# Editing a minibinder against a SpoVT-AbrB domain protein

The surface this binder covered was a patch of mostly nonpolar strands, bordered by a loop and by helices bearing acidic side chains. It belonged to a SpoVT-AbrB domain-containing protein from Alphaproteobacteria.

Target: MSAVISVRNGSVYLPAEVVQTYFPDIDAVIVLIRDDRLLVMPVHQATAGGCLLKLRNAKGDRVASARDVFLDQDRLDLIAEELPAHWISEQGALCAELPDQMQS

Starting binder: NEKEELEAQAKSLKEALEEAISQGKEGSPNFRNLARAFISLMEDAKVSEEFKKEFRRFYPILKNQ

Co-folded model of the target and the binder:
């Protein structure tokens, strides 16, 4: 079973199934980009440095606005739908490889 | 294990902060957000003092943000 996530213009979109599996009862996430990998870390305390995980619809899809993260990597214009994502325990995060911006 | 997950997250944040410093990005909004998250994790009671000790020298760099 594979999870998918999407990225659009600095926002990270998590389908309800992904939220239920990896982010139960989580209101915020930390978003990182390293080595062309997107890392999404659950924050169990809403006290610091995270992106609010906003409800998109009644199905439970959620979105995190992380414009500063994508801008910092010069990838703000990136649109990538249904990226395969995997939980990586060594990172404490759900991880996805980001495509080259010129691949559309 | 929650302790191991928090420590893995702290390592990931530290690495991202170190990379940002190497690129001269200490003043960026992204750096500031990551620094706050890192400090918050290092203040968590579930993270061992032995683990926190290794990263304490990093605090002065973050505090000047």
């Amino acid at each position: 079973m594979s999870a998918v996530i999407s990225v659009r213009n600095g926002s990270v979109y998590l389908p309800a199934e992904v939220v239920q599996t990896y982010f139960p009862d989580i209101d915020a996430v930390i978003v990182l980009i390293r080595d062309d990998r997107l890392l999404v870390m659950p924050v169990h305390q809403a006290t610091a440095g995270g992106c609010l995980l906003k409800l998109r619809n009644a199905k439970g899809d959620r979105v995190a606005s992380a414009r500063d993260v994508f801008l910092d990597q010069d990838r703000l214009d990136l649109i990538a739908e249904e990226l395969p994502a995997h939980w990586i325990s060594e990172q404490g995060a759900l991880c996805a490889e980001l495509p080259d911006q010129m691949q559309s | 294990n929650e302790k191991e997950e928090l420590e893995a997250q702290a390592k990931s944040l530290k690495e991202a902060l170190e990379e940002a410093i190497s690129q001269g990005k200490e003043g960026s909004p992204n750096f500031r957000n990551l620094a706050r998250a890192f400090i918050s994790l290092m203040e968590d009671a579930k993270v061992s003092e032995e683990f926190k000790k290794e990263f304490r020298r990093f605090y002065p760099i973050l505090k000047n943000q």

The binder had 65 residues and three helices, and its first two helices faced the target. Each design was made from, and compared with, the best one so far, called the template. All structures and outcomes were computed, and none was confirmed by experiment.

## Design 1: E15R and N30Q

The binder's Glu15, in the first helix, formed a salt bridge with target Arg34. Its Asn30, in the second, rested against target Asp68, Val69 and Asp72. Editing both was predicted to destabilize the complex.

Arg15 put a positive charge beside the target's arginine, a plausible penalty. Gln30 hydrogen-bonded to the backbone of target Val31 but left both aspartates.

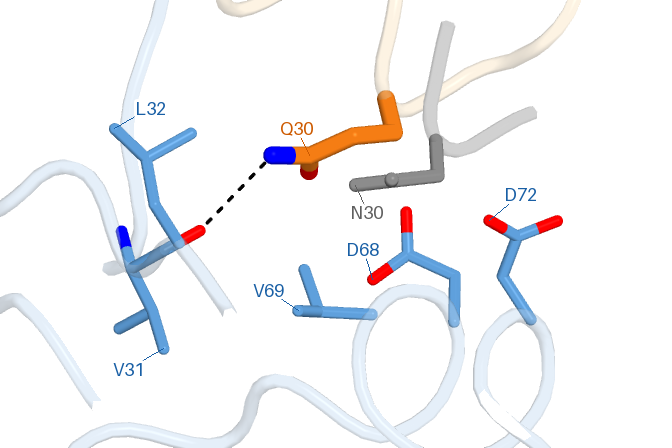
N30Q near target Val31, Asp68, Val69 and Asp72, with the old side chain gray, the new one orange and target residues blue. The close-ups each come from a single predicted structure, whose polar contacts are dashed; the text goes by what most predictions agree on, which may be fewer bonds.

## Design 2: Q9V, E15D and L34M

Binder Gln9 touched target Met41 and hydrogen-bonded to the Gly92 backbone. Binder Glu15 paired with target Arg34, and binder Leu34 met target Leu32. Predicted binding stayed about the same, so the template was kept.

Val9 and Met34 preserved the packing, although the hydrogen bond and salt bridge went. New contacts elsewhere may have compensated.

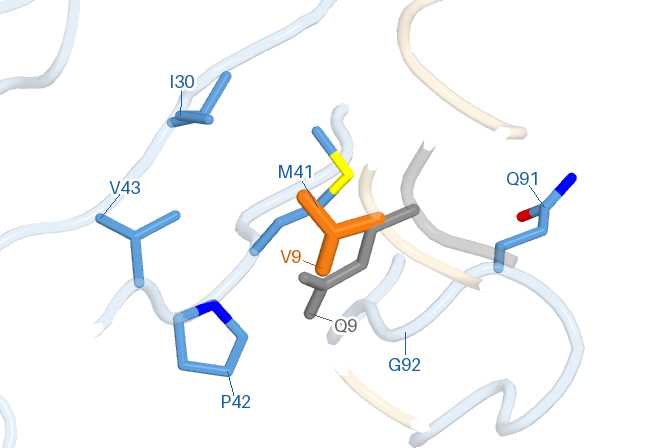
Q9V beside target Met41 and Gly92.

## Design 3: E5Y and S28N

The binder's Glu5 lay against target Trp87, while its loop residue Ser28 grazed target Asp72. This design was expected to be a weaker binder.

Tyr5 kept the tryptophan contact and Asn28 hydrogen-bonded to the aspartate. However, binder Ser12 and Lys25 each lost a hydrogen bond, perhaps outweighing the gain.

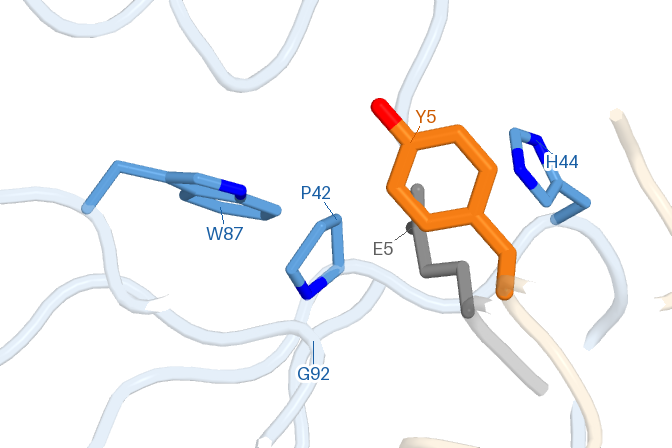
E5Y beside target Trp87.

## Design 4: E15L, K25E and A37Y

Binder Glu15 and Lys25 formed salt bridges with target Arg34 and Asp72, respectively. Ala37, in the binder's second helix, sat against target Ile30 and Gly49. The edits were predicted to destabilize the complex greatly.

No reliable pose emerged. Removing two charge pairs and crowding the alanine's site were both possible causes.

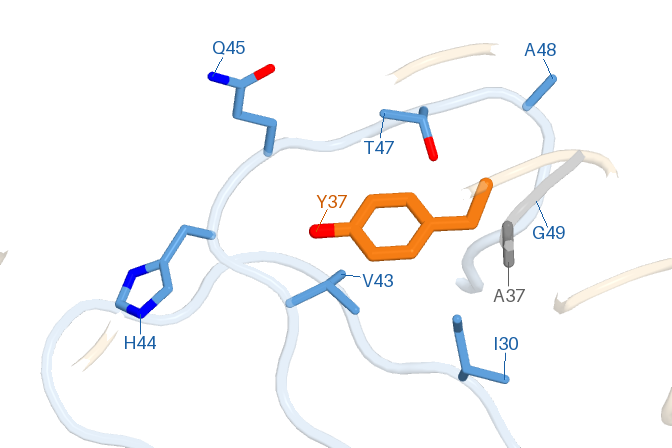
A37Y with target Ile30, Thr47 and Gly49.

## Design 5: E5Q, Q9F and A37L

In the template, Glu5 touched target Trp87, Gln9 met target Met41 and Gly92, and Ala37 faced target Ile30 and Gly49. A much weaker binder was expected from these replacements.

Again the binder could not be placed with confidence. The extra bulk at positions 9 and 37 may have been hard to accommodate.

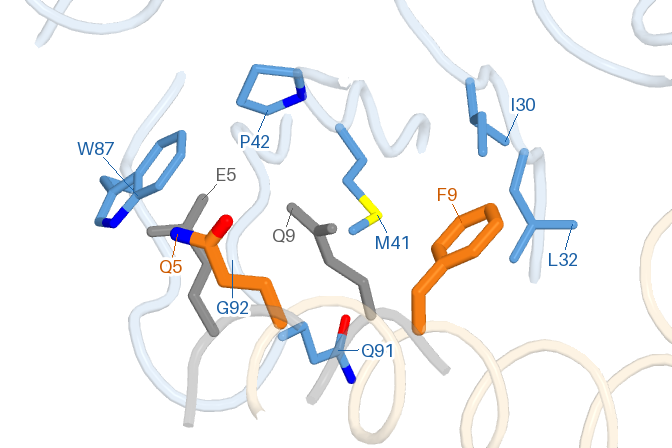
Q9F and E5Q with target Met41, Trp87 and Gly92.

## Design 6: S12V and P60E

Ser12, in the binder's first helix, hydrogen-bonded to target Gln91. Pro60, in its third, had no lasting target contact. Together the edits were predicted to stabilize the complex, and this design became the template.

Val12 nestled against target Met41 and Gln91, while Glu60 stayed off the interface. A compact nonpolar group probably suited the methionine better than a hydroxyl did, though replacing a helical proline could also have helped.

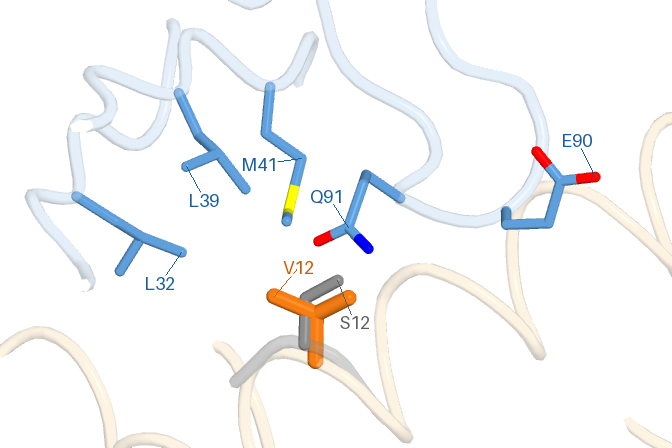
S12V beside target Met41 and Gln91.

## Design 7: E2N, E19Q and R36Y

Binder Glu19 formed a second salt bridge with target Arg34, although it lay near the target's acidic Asp35. Binder Glu2 brushed target His44, and binder Arg36 skimmed target Ala48 and Gly49. The result was expected to be a far weaker binder.

Neither Asn2 nor Gln19 held a steady contact, and Tyr36 hardly reached the target. The missing salt bridge was a likely contributor, as was binder Leu13 parting from target Ile30.

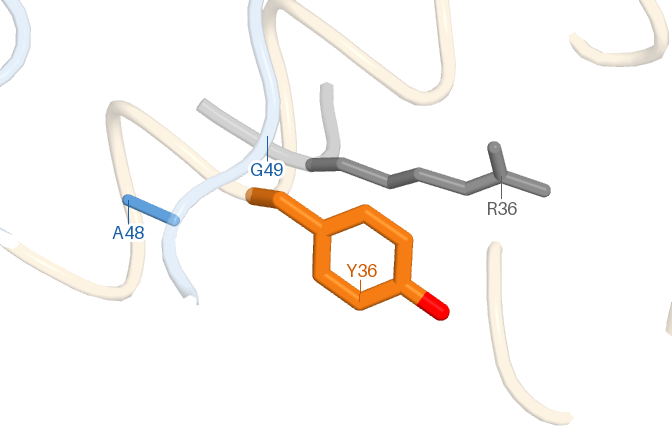
R36Y near target Ala48 and Gly49.

## Design 8: R36Q and D44A

The binder's Arg36 and Asp44 lightly touched the target loop, the first at Ala48 and Gly49, the second at Gln45. Neutralizing both was predicted to destabilize the complex.

Gln36 settled against target Ala48 and Ala44 remained marginal, so the contacts did not explain the loss.

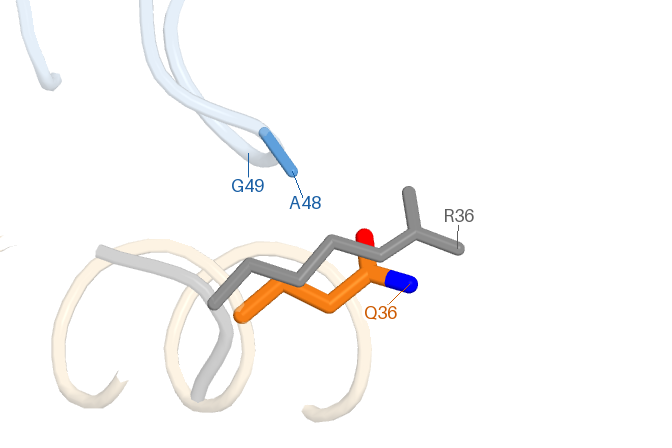
R36Q near target Ala48 and Gly49.

## Design 9: R56E and Y59K

Arg56 and Tyr59, in the binder's third helix, had no persistent partners on the target. The complex's predicted stability was essentially unchanged, and the edits were not kept.

Both new side chains also stayed clear of the target, which probably explained the lack of effect.

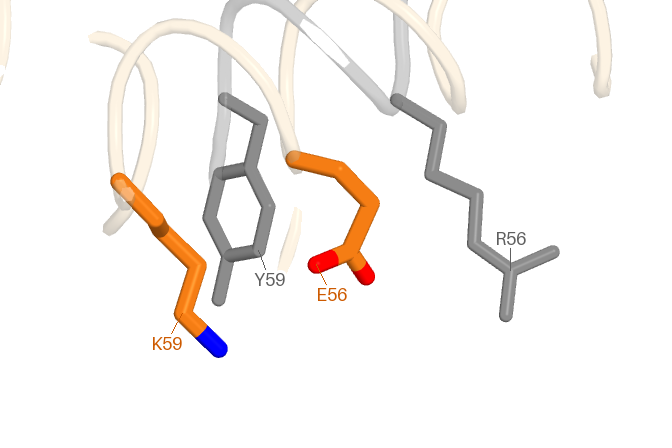
R56E and Y59K, with the old binder laid onto the new pose and no target residue close enough to draw.

## Design 10: R36K, S40G and D44L

Binder Ser40 leaned on target Thr47, with binder Arg36 and Asp44 grazing the same loop. This combination was expected to be a weaker binder.

Lys36 stayed peripheral and Leu44 reached target His44, but Gly40 lost the threonine contact. Binder Leu13 also left target Ile30. Glycine may have both reduced packing and loosened the helix.

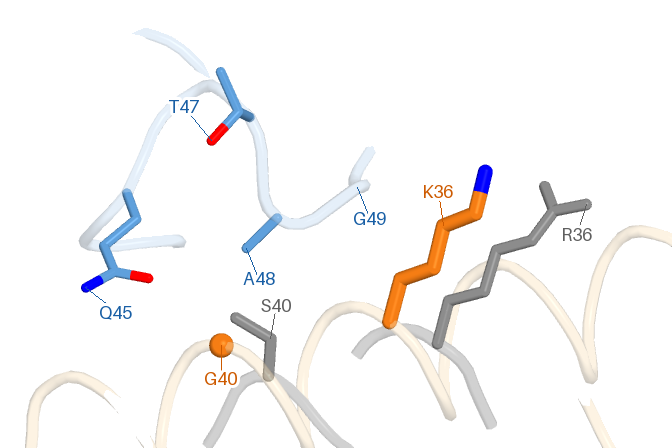
S40G and R36K along target Gln45, Thr47, Ala48 and Gly49.

## Design 11: V12L, E19Q and D44T

On the binder, Val12 touched target Met41 and Gln91, Glu19 paired with target Arg34, and Asp44 brushed target Gln45. These edits were predicted to destabilize the complex severely.

Leu12 traded the methionine for target Leu32, while Thr44 stayed marginal. Gln19 found the backbone of target Ile33, but the salt bridges from binder positions 19 and 25 both vanished, plausibly a large part of the cost.

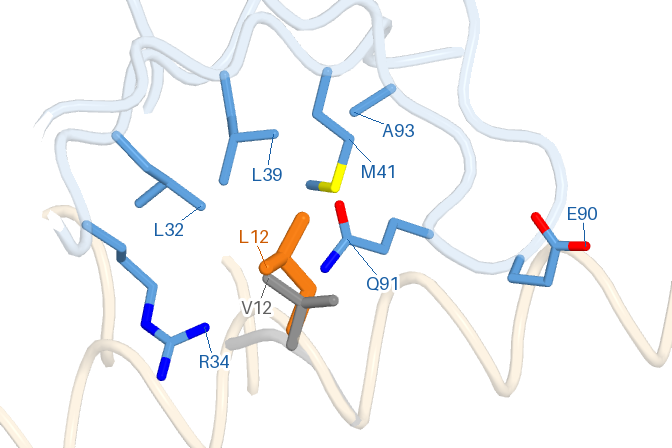
V12L among target Leu32, Met41 and Gln91.

## Design 12: E15D and S40G

Binder Glu15 bridged to target Arg34, and binder Ser40 met target Thr47. Shortening both was expected to give a weaker binder.

Each replacement only just reached its partner. Since E15D had appeared in a neutral design, suspicion fell more on the glycine, though neither edit was tested alone.

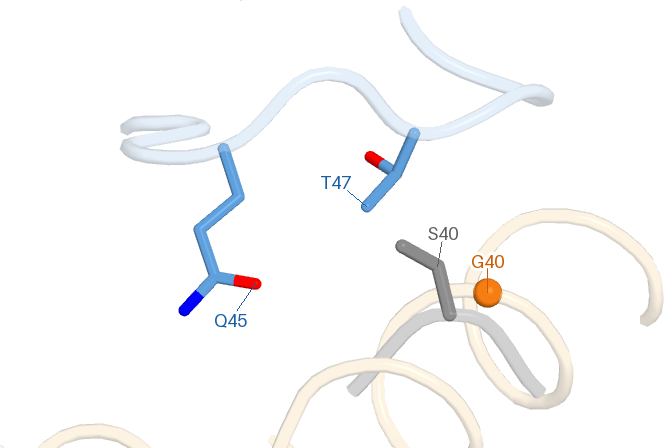
S40G near target Gln45 and Thr47.

## Design 13: V12E and S28A

The binder's Val12 rested on target Met41 and Gln91, and its Ser28 made glancing contact with target Asp72. The pair of edits was predicted to destabilize the complex sharply.

Glu12 nevertheless gained a salt bridge to target Arg34 and a hydrogen bond to target Gln91. Ala28 lost contact, and binder Leu13 left target Ile30. Placing a charge against the target's nonpolar Leu39 and Met41 may have cost more than the new bonds repaid.

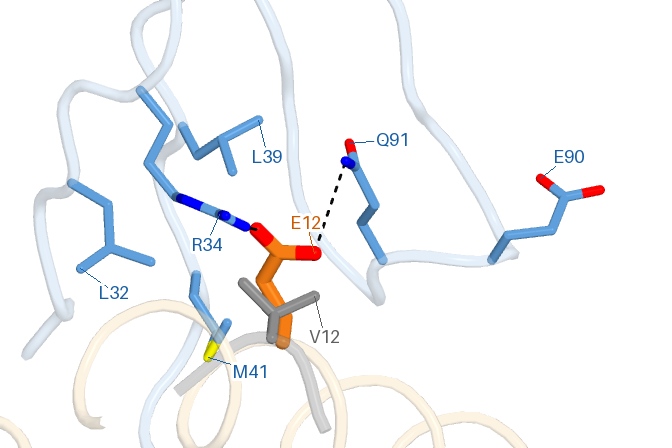
V12E among target Arg34, Leu39, Met41 and Gln91.

## Design 14: V12Y and D44T

Binder Val12, against target Met41 and Gln91, became aromatic, and binder Asp44, at the edge of target Gln45, lost its charge. A weaker binder was expected.

Tyr12 spread onto target Leu32, Arg34 and Leu39, and Thr44 hydrogen-bonded to target Gln45. These added contacts did not account for the result, although the ring may have been too large to sit comfortably.

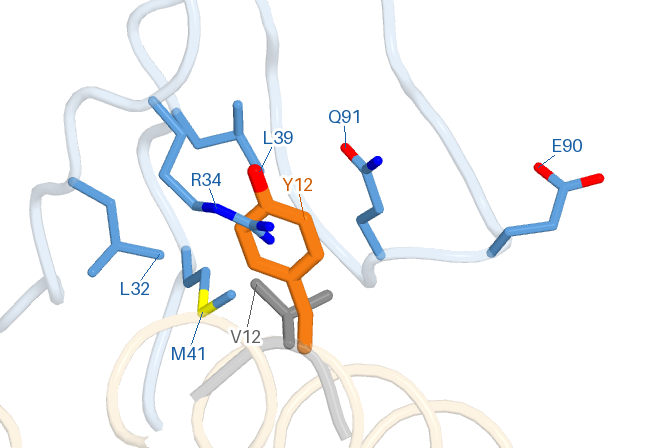
V12Y among target Leu32, Arg34, Leu39 and Met41.

## Design 15: S22A, N30V and F55A

Binder Asn30 lay against target Val69 and Asp72, while binder Ser22 and Phe55 had no steady target contact. This design was expected to be a stronger binder and became the template.

Val30 touched target Asp68 and Asp72, and both alanines stayed off the interface. Binder Gln9 gained a hydrogen bond to the backbone of target Pro42, and binder Ala37 regained target Gly49. The binder may have seated better overall, but no single edit could be credited.

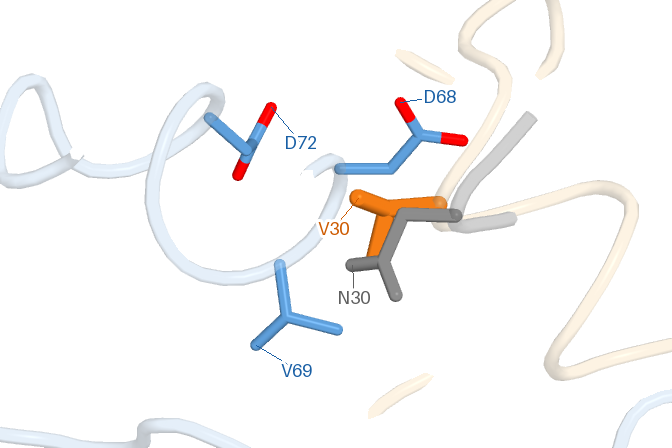
N30V beside target Asp68, Val69 and Asp72.

## Design 16: E5K and V30N

The binder's Glu5 touched target Trp87, and its Val30 met target Asp68 and Asp72. Predicted binding was about level, and the template stood.

Lys5 left the tryptophan, while the restored Asn30 added target Val69. Unless the edits offset each other, valine at position 30 was probably not the main source of the previous gain.

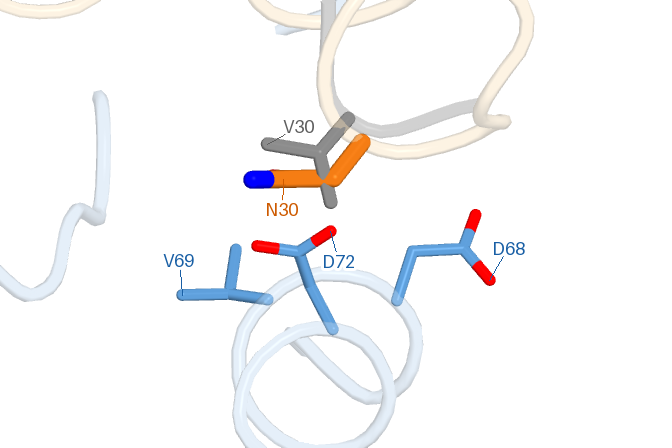
V30N beside target Asp68, Val69 and Asp72.

## Design 17: Q9V and A37Y

Binder Gln9 touched target Met41 and hydrogen-bonded to the target backbone at Pro42 and Gly92. Binder Ala37 fitted against target Ile30 and Gly49. Replacing them was predicted to destabilize the complex.

Val9 kept only the methionine contact. Tyr37 reached target Ile30, Val43 and Thr47, while binder Leu13 lost that isoleucine. Lost hydrogen bonds and crowding could both have contributed.

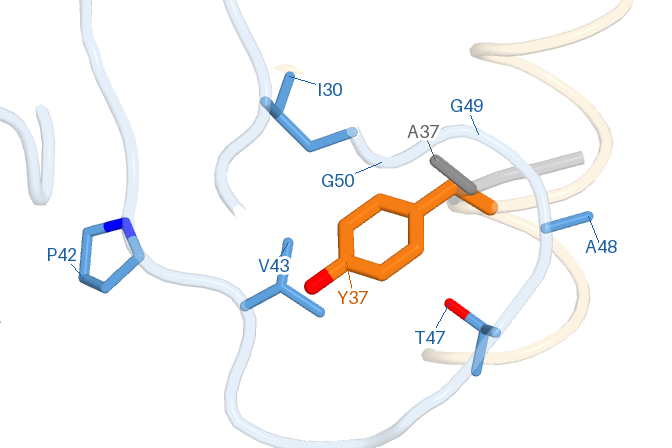
A37Y among target Ile30, Val43 and Thr47.

## The combined edits: S12V, S22A, N30V, F55A and P60E

Design 15 was the best overall. It had a confidently modelled interface and was expected to be a much stronger binder than the start.

Final binder: NEKEELEAQAKVLKEALEEAIAQGKEGSPVFRNLARAFISLMEDAKVSEEFKKEARRFYEILKNQ

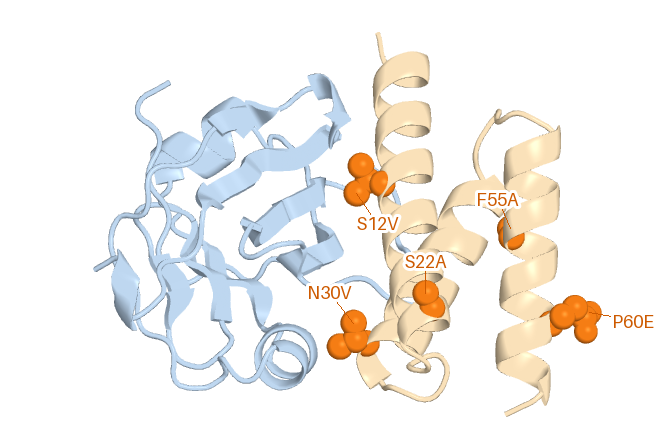
The final complex, with the target pale blue, the binder pale orange and the side chains changed from the start as orange spheres.

## What this target wanted

The predictions favored a nonpolar center, with binder Val12, Leu13, Leu34 and Ala37 covering target Ile30, Leu32 and Met41. Around it, binder Gln9 hydrogen-bonded to the target backbone, the binder's acidic Glu15 and Glu19 paired with target Arg34, and its basic Lys25 paired with target Asp72. Binder Ser40 rested on the target loop, and either valine or asparagine appeared acceptable at binder position 30.

Because edits always came in groups, preferences at single positions remained inferences. The predictions favored compact valine at binder position 12 over larger or charged residues, and small alanine at 37 over leucine or tyrosine. They also went against designs with glycine at 40, a neutralized 19, or reversed charges at 15 or 25. Adding contacts was not enough by itself to improve predicted binding.